Side-chain requirements of a nanobody against a bacterial DUF3343 domain-containing protein

The target was a bacterial DUF3343 domain-containing protein, or possibly one domain of it, with the sequence: MVNDQDYVAIFHSIHRVLRAEQLLKQRQVAFLLIPVPRKLTSDCGLALRIAPANLAAVFAELAGAGLLPPELYQLRGGEYVALDPEALAPSAGTT

The starting binder was a nanobody with the sequence: QVQLQESGGGLVQAGGSLRLSCAASGNTSHIYAIGWYRQAPGKEREFVAAISIGGNTDYADSVKGRFTISRDNAKNTVYLQMNSLKPEDTAVYYCASDGHRYWGQGTQVTVSS

A model of the two together, with the target as the first chain:
């Protein structure tokens, strides 16, 4: 179940979503592993649910580990709105 | 608590086949994926294949086309069919749940040339 305003990160690879899960648990950053919502699609069938309060921390860790999800959505009023995952990654100060 | 038990390992000649099983027992309602990993002597453990609760699969490049992962939901068992085995596939094979929270004890696979 995805609450309104929550984010859903899609990885398209079971191995990558499980690596992301392991990293976030190790770093004690809050998230939930979920089946991909029916309105979305994924090659792996799994996704991360991220509450708005935790989004910045999740993306800081994933970007630092090279595990940025290729797709990100936010549930807004019953509809999933696509967002740019790279826009949320912290800048590393490189070109 | 969840227990994972691997079986089906053994000695096989190159080009041969083996089928590994990973039987899960206990409170499995929170397991969304089961993966196979392997570790050869002196090497780090590496990913082999995984299957999600919905039946999606993922494979390491080194085993694509040779290994097939599958799941029997009624038996809470995940299988790894390993075909066209090579000496470099020699390793202890482990199954693990999502988050790497639960691991089996491992089953030895030895592929002779």
């Amino acid at each position: 179940m995805v609450n309104d305003q929550d984010y859903v990160a899609i990885f398209h690879s079971i191995h990558r979503v499980l690596r992301a899960e392991q990293l976030l648990k190790q770093r004690q950053v809050a998230f939930l592993l979920i089946p991909v919502p029916r309105k979305l699609t994924s090659d792996c069938g799994l996704a991360l649910r991220i509450a708005p309060a935790n989004l910045a921390a999740v993306f800081a860790e994933l970007a630092g580990a090279g595990l940025l999800p290729p797709e990100l959505y936010q549930l807004r009023g019953g509809e999933y709105v696509a967002l740019d995952p790279e826009a949320l990654a912290p800048s590393a100060g490189t070109t | 608590q969840v227990q994972l038990q691997e079986s089906g390992g053994g000695l096989v000649q190159a080009g041969g086949s083996l089928r590994l099983s990973c039987a899960a027992s206990g409170n499995t309602s929170h397991i969304y994926a089961i993966g196979w990993y392997r570790q050869a002597p002196g090497k780090e453990r590496e990913f082999v294949a995984a299957i999600s609760i919905g039946g999606n699969t993922d494979y390491a490049d080194s085993v694509k086309g040779r290994f097939t992962i599958s799941r029997d939901n009624a038996k809470n068992t995940v299988y790894l069919q390993m075909n066209s085995l090579k000496p470099e596939d020699t390793a202890v094979y482990y199954c693990a749940s999502d988050g790497h929270r639960y691991w089996g004890q491992g089953t030895q696979v030895t592929v002779s040339s």

The target site comprised the helical residues Ile14, His15, Leu18, Glu21, Gln22 and Lys25, the nonpolar strand residues Leu33, Ile34, Pro35 and Leu46, and loops bearing Ser13 and Ser42 to Gly45. All structures and binding changes described here were computed predictions, not observations. Numbering ran sequentially along each chain and followed no antibody convention. Each mutant was made from, and compared with, the best binder so far, termed the template.

Mutation of aspartate 98 to histidine, in CDR3, was predicted to make binding much poorer. The aspartate had rested against target Leu33, close to the like charge of Glu21. Removing that repulsion might have seemed helpful, but the mutant could not be placed reliably on the target, and the loss went unexplained.

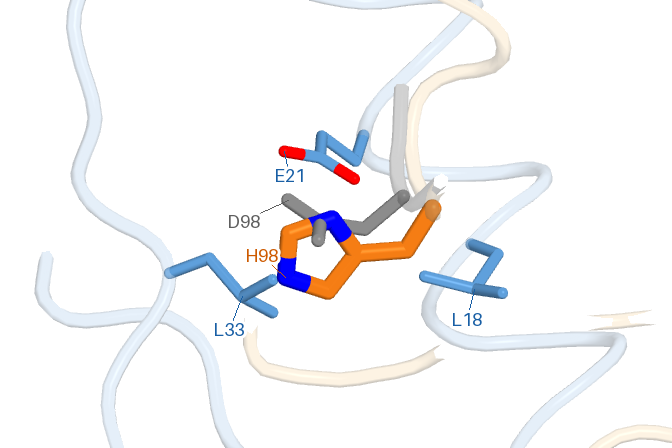
Aspartate 98 (gray) to histidine (orange), overlaid on the template pose, with target Leu18, Glu21 and Leu33 in blue. Here and below, any dashes link polar atoms that lie close in one sampled model; the text counts only contacts that most of the models share.

If histidine 30 were mutated to glycine, binding would probably be about the same. Neither residue at this CDR1 position held a steady contact with the target, which plausibly made the side chain dispensable. The template was retained.

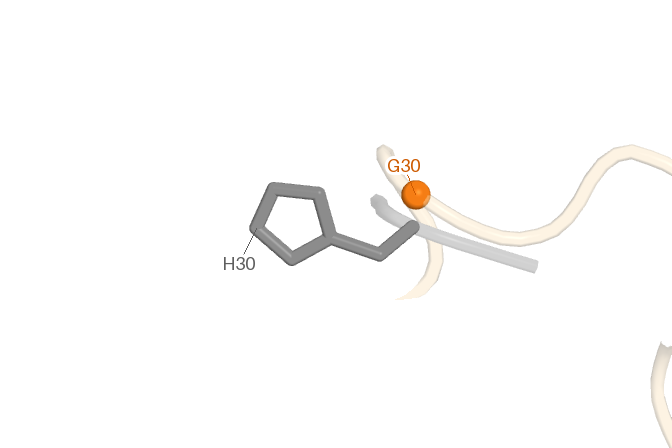
Histidine 30 to glycine, with no target residue near enough to be drawn.

Once glycine 99 in CDR3 was mutated to leucine, the modelled interaction was undermined. The glycine backbone had hydrogen-bonded to target Glu21. A bulky side chain may have crowded the neighbouring helix, although no dependable pose emerged to confirm this.

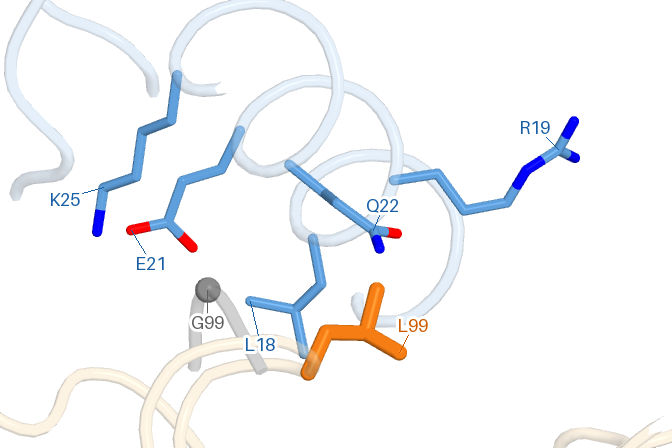
Glycine 99 to leucine on the template pose, near target Leu18, Glu21, Gln22 and Lys25.

Threonine 57 to serine with aspartate 58 to alanine, both in CDR2, was expected to weaken binding greatly. Thr57 had only grazed target Ile14, whereas Asp58 had hydrogen-bonded to target Ser13 and the backbone of Ile14 and His15. Alanine offered no equivalent bonds and was the likelier cause, but the mutations were not separated and the mutant's position was uncertain.

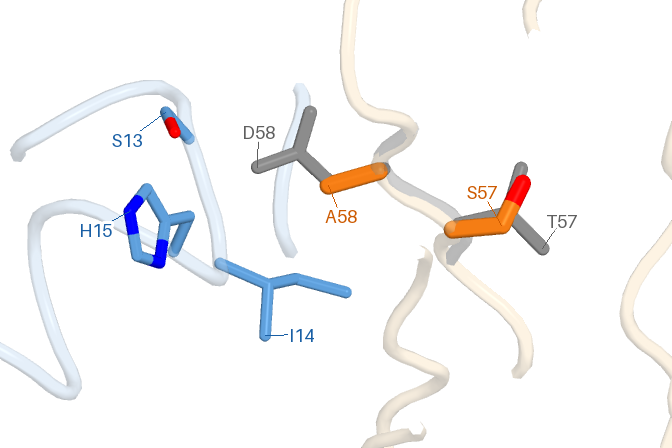
Aspartate 58 to alanine and threonine 57 to serine on the template pose, with target Ser13, Ile14 and His15.

The predicted interface after mutation of aspartate 58 to histidine was less stable, and no clear binding mode was found. The aspartate had apparently capped the start of a target helix, where exposed backbone amides favour a negative charge. A larger, mostly neutral ring was probably a poor substitute.

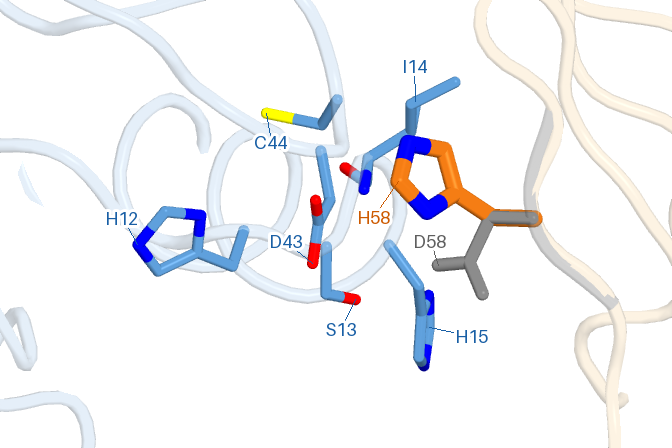
Aspartate 58 to histidine on the template pose, near target Ser13, Ile14, His15 and Asp43.

With aspartate 58 mutated to lysine, computed binding was far poorer, and the pose was again unresolved. The lysine side chain could not accept hydrogen bonds from the backbone of target Ile14 and His15, and its positive charge presumably opposed that end of the helix.

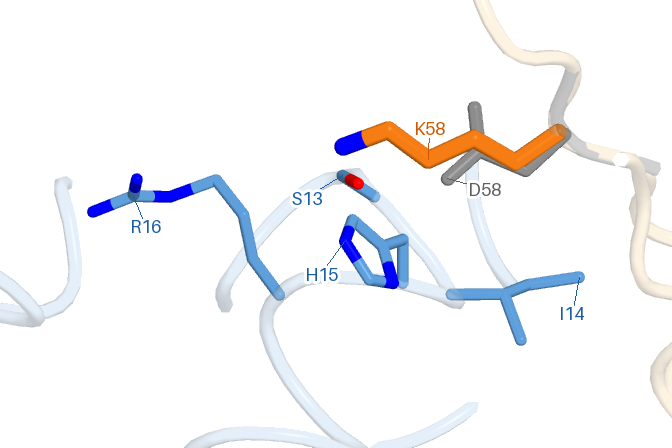
Aspartate 58 to lysine on the template pose, with target Ser13, Ile14, His15 and Arg16.

Mutation of histidine 100 to glutamate, in CDR3, was predicted to compromise binding. The histidine had lain against target Gln22 and hydrogen-bonded to it. An additional acid near target Glu21 may have been repelled, though the mutant's geometry was too uncertain to tell.

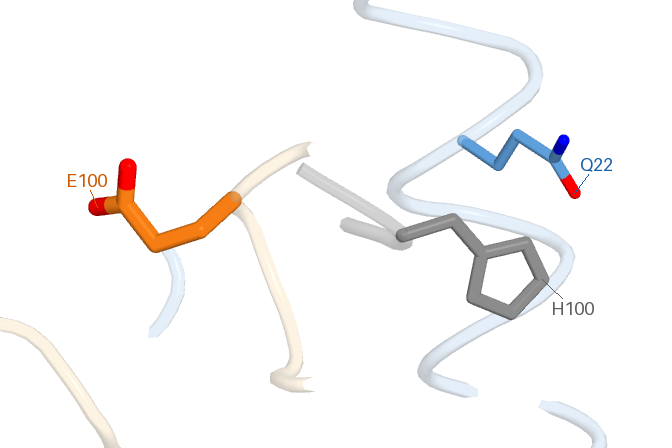
Histidine 100 to glutamate on the template pose, beside target Gln22.

Once threonine 57 was mutated to isoleucine and glycine 99 to proline, the modelled interaction was strengthened. Position 57 still only brushed target Ile14, while Pro99 exchanged the backbone bond to target Glu21 for packing against Leu33. Binder Tyr32 and Ile53 gained contact with target Ile34 and Pro35, respectively, whereas binder Ala33 left target Leu18 and binder His100 left target Gln22. Proline, unlike leucine, may have stiffened CDR3 in a useful shape, but neither mutation was tested alone. Both entered the template.

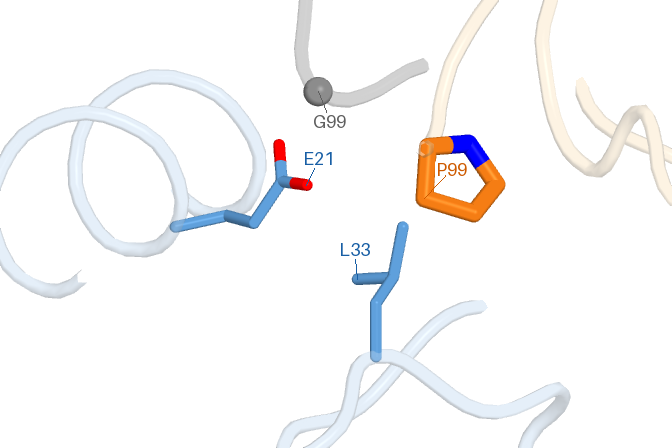
Glycine 99 to proline, with the earlier binder laid onto the new pose, near target Glu21 and Leu33.

Histidine 100 to glutamine was expected to improve binding. The histidine had by then only skimmed target Glu21 and Lys25, and glutamine likewise skimmed Lys25, so the benefit seemed indirect. Binder Asp98 gained a hydrogen bond to target Gln22, the binder's Pro99 backbone bonded to target Lys25, and binder Arg101 settled against Gln22, although binder Tyr32 lost contact with target Leu46. This mutant became the template.

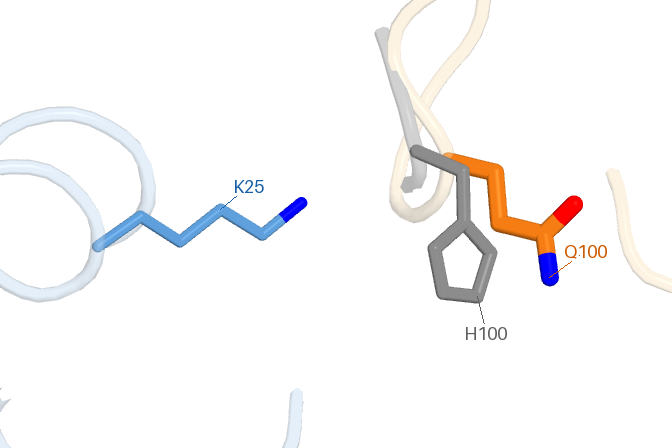
Histidine 100 to glutamine, beside target Lys25.

After serine 52 to threonine in CDR2, combined with aspartate 98 to histidine, the computed interface was less stable. Thr52 touched target Ile14 and Leu46 but lacked the serine's hydrogen bond to the Cys44 backbone. His98 bonded to target Glu21 in place of Gln22, and binder Arg101 left Gln22 for a salt bridge with Glu21. Binder Ala50 and Asn56 also lost packing against target Ile14 and Asp43, respectively. The new contacts apparently did not repay these losses.

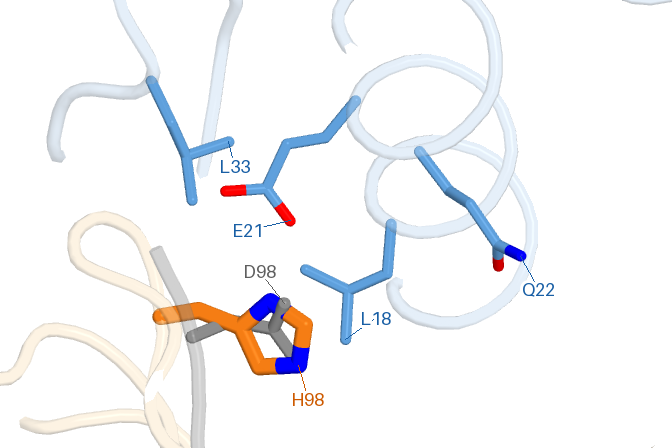
Aspartate 98 to histidine in the double mutant, with target Leu18, Glu21, Gln22 and Leu33.

With aspartate 58 mutated to serine, binding was predicted to be far poorer, and no trustworthy complex was obtained. Although polar, serine was shorter and uncharged, and probably could not reproduce the carboxylate's bonds to target Ser13, Ile14 and His15.

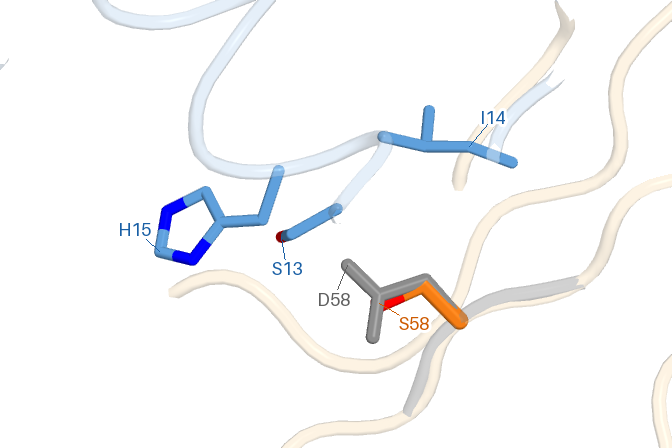
Aspartate 58 to serine on the template pose, with target Ser13, Ile14 and His15.

If aspartate 98 alone were mutated to histidine in this template, modelled binding would be compromised. His98 kept contact with target Leu18 but lost the bond to Gln22, and the nanobody shifted. Binder Tyr32 left target Leu33 and Ile34, and binder Ser52 lost its bond to the target's Cys44 backbone. New packing against target Cys44, His15 and Ile34 seemingly did not compensate.

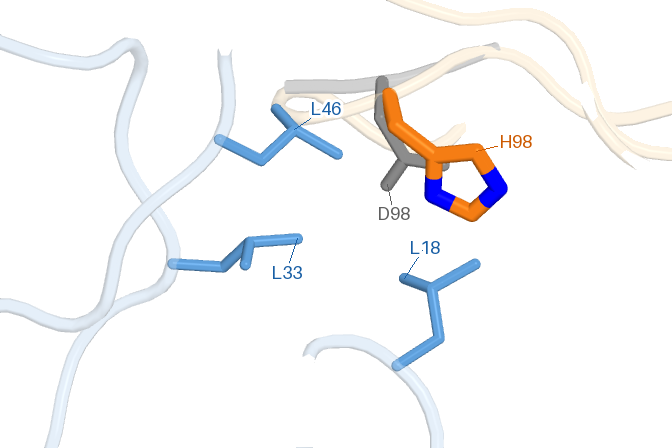
Aspartate 98 to histidine, with the template laid onto the new pose, near target Leu18, Leu33 and Leu46.

Once tyrosine 32 in CDR1 was mutated to lysine and aspartate 98 to glycine, the predicted interaction was severely undermined. Tyr32 had covered target Leu33, Ile34 and Pro35, a nonpolar patch probably ill suited to a charge, while glycine removed the side chain that met target Leu18 and Gln22. The mutant had no reliable pose, and the two effects could not be separated.

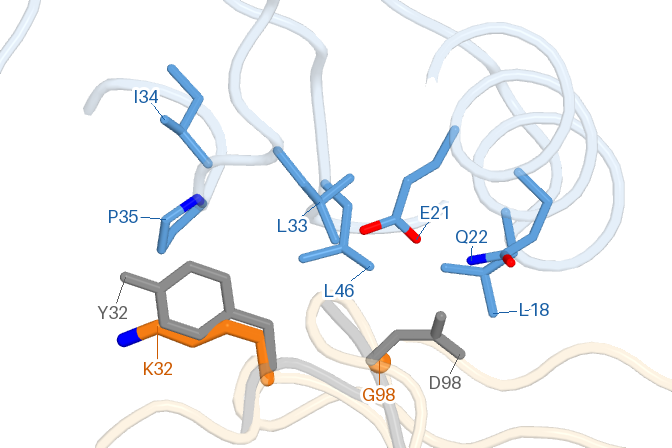
Tyrosine 32 to lysine and aspartate 98 to glycine on the template pose, near target Leu18, Gln22, Leu33, Ile34 and Pro35.

Serine 52 to threonine, by itself, was expected to weaken binding greatly. Threonine kept contact with target Leu46 and added Ile14, but again lacked the bond to the Cys44 backbone. Its extra methyl group may have turned the hydroxyl away from that partner. The contacts did not explain why the penalty was larger than in the double mutant with His98.

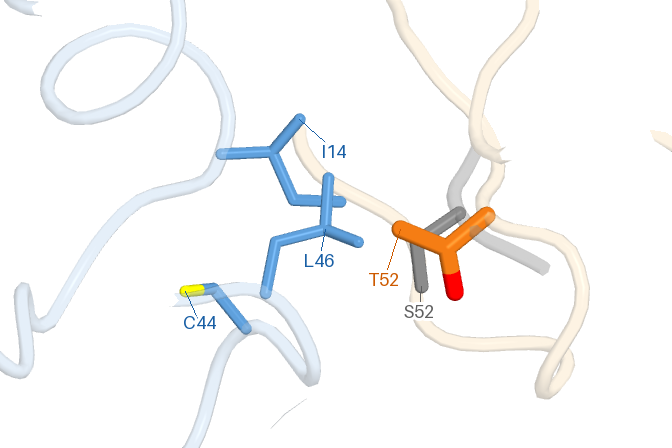
Serine 52 to threonine, with target Ile14, Cys44 and Leu46.

The modelled interface after mutation of tyrosine 32 to leucine was more stable. Leucine preserved the contacts with target Leu33, Ile34 and Pro35 and also reached Leu46. A branched aliphatic side chain plausibly fitted this nonpolar surface more closely than a flat ring with a hydroxyl. The mutation was carried into the template.

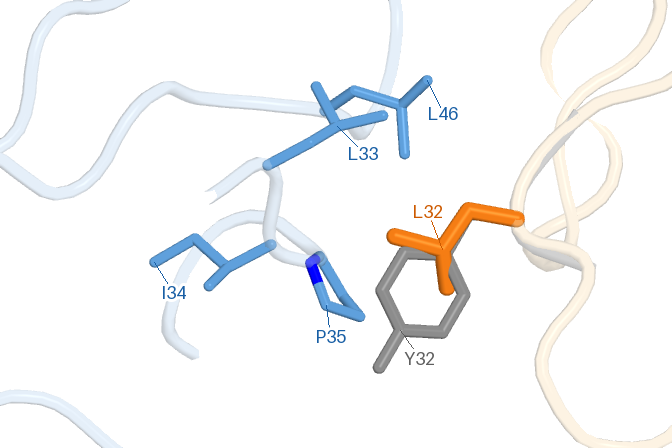
Tyrosine 32 to leucine, with target Leu33, Ile34, Pro35 and Leu46.

When aspartate 98 was mutated to histidine in the Leu32 template, predicted binding was poorer. His98 stayed against target Leu18 but bonded to Glu21 instead of Gln22, and binder Arg101 again traded Gln22 for a salt bridge with Glu21. This suggested that engaging target Gln22 mattered more than relieving the apparent charge conflict.

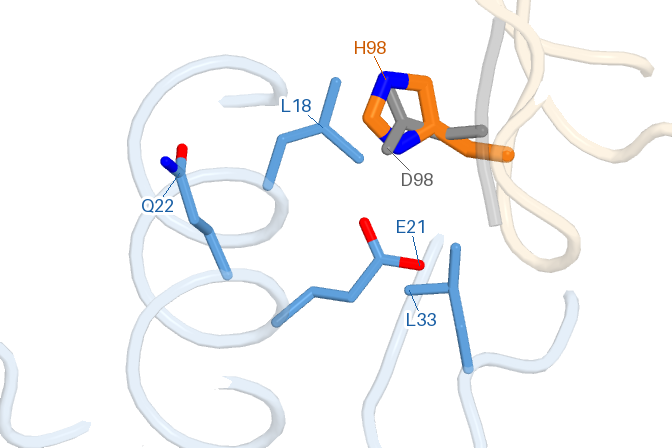
Aspartate 98 to histidine, with target Leu18, Glu21, Gln22 and Leu33.

If asparagine 56 in CDR2 were mutated to valine, computed binding would be badly compromised. The asparagine had lain against target Asp43 and Cys44 and hydrogen-bonded to the Asp43 backbone. Valine touched target Ile14 and Cys44 but could not make that bond. As at position 52, nonpolar contact seemed a poor exchange for a bond to this loop.

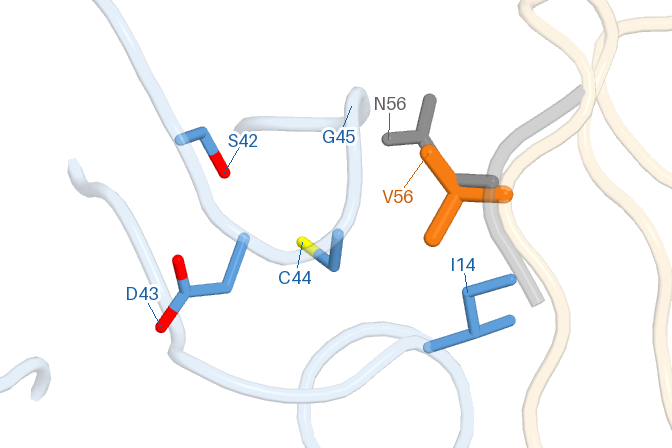
Asparagine 56 to valine, with target Ile14 and Ser42 to Gly45.

Once arginine 101 in CDR3 was mutated to glycine, the modelled interaction was greatly undermined, and the nanobody could not be positioned with confidence. The arginine had rested against target Gln22. That contact alone hardly explained so large an effect, and glycine may also have loosened the loop.

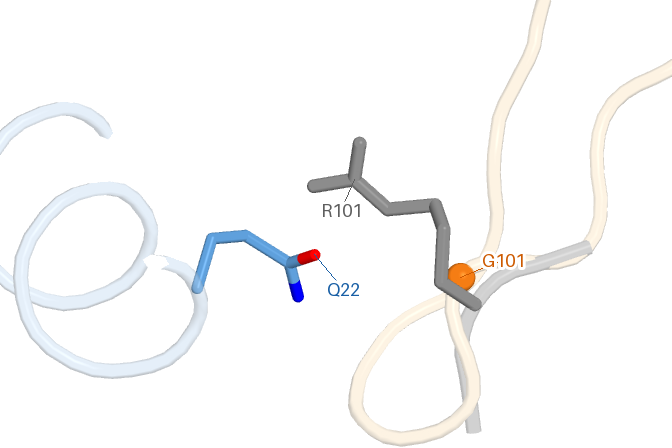
Arginine 101 to glycine on the template pose, beside target Gln22.

The best design overall combined tyrosine 32 to leucine, threonine 57 to isoleucine, glycine 99 to proline and histidine 100 to glutamine. It was predicted to bind far better than the starting nanobody, with moderate confidence in its interface, and had the sequence: QVQLQESGGGLVQAGGSLRLSCAASGNTSHILAIGWYRQAPGKEREFVAAISIGGNIDYADSVKGRFTISRDNAKNTVYLQMNSLKPEDTAVYYCASDPQRYWGQGTQVTVSS

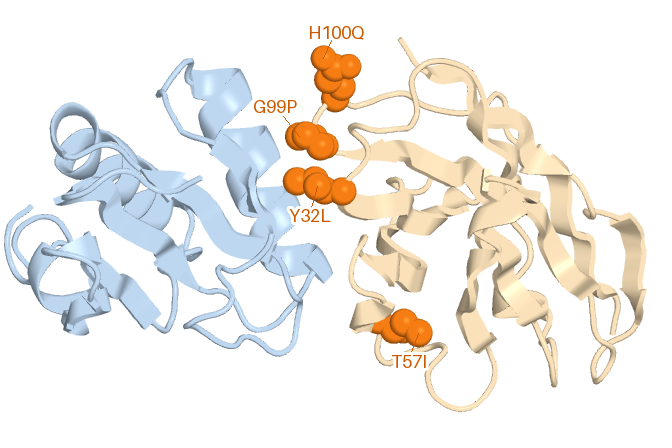
The final complex, with the target in pale blue, the binder in pale orange and side chains differing from the start as orange spheres.

Taken together, the predictions favoured a binder anchored by small polar side chains in CDR2: Asp58 at the start of the target's Ile14 helix, and Ser52 and Asn56 bonded to the backbone of target Cys44 and Asp43. Every replacement tried at these positions fared worse, even the conservative serine to threonine. Binder Phe47 and Ala50, lying against target His15 and Ile14, were not varied.

Over the target's nonpolar strands, the predictions favoured leucine at binder position 32 and proline at 99, the latter introduced only together with Ile57. Near target Gln22 and Lys25, they favoured binder Asp98, a neutral Gln100 and Arg101. They disfavoured leucine at 99, glutamate at 100, glycine at 101, and lysine at 32 paired with glycine at 98. Histidine at 98 was also disfavoured in every template tried, although it removed a like charge from beside target Glu21.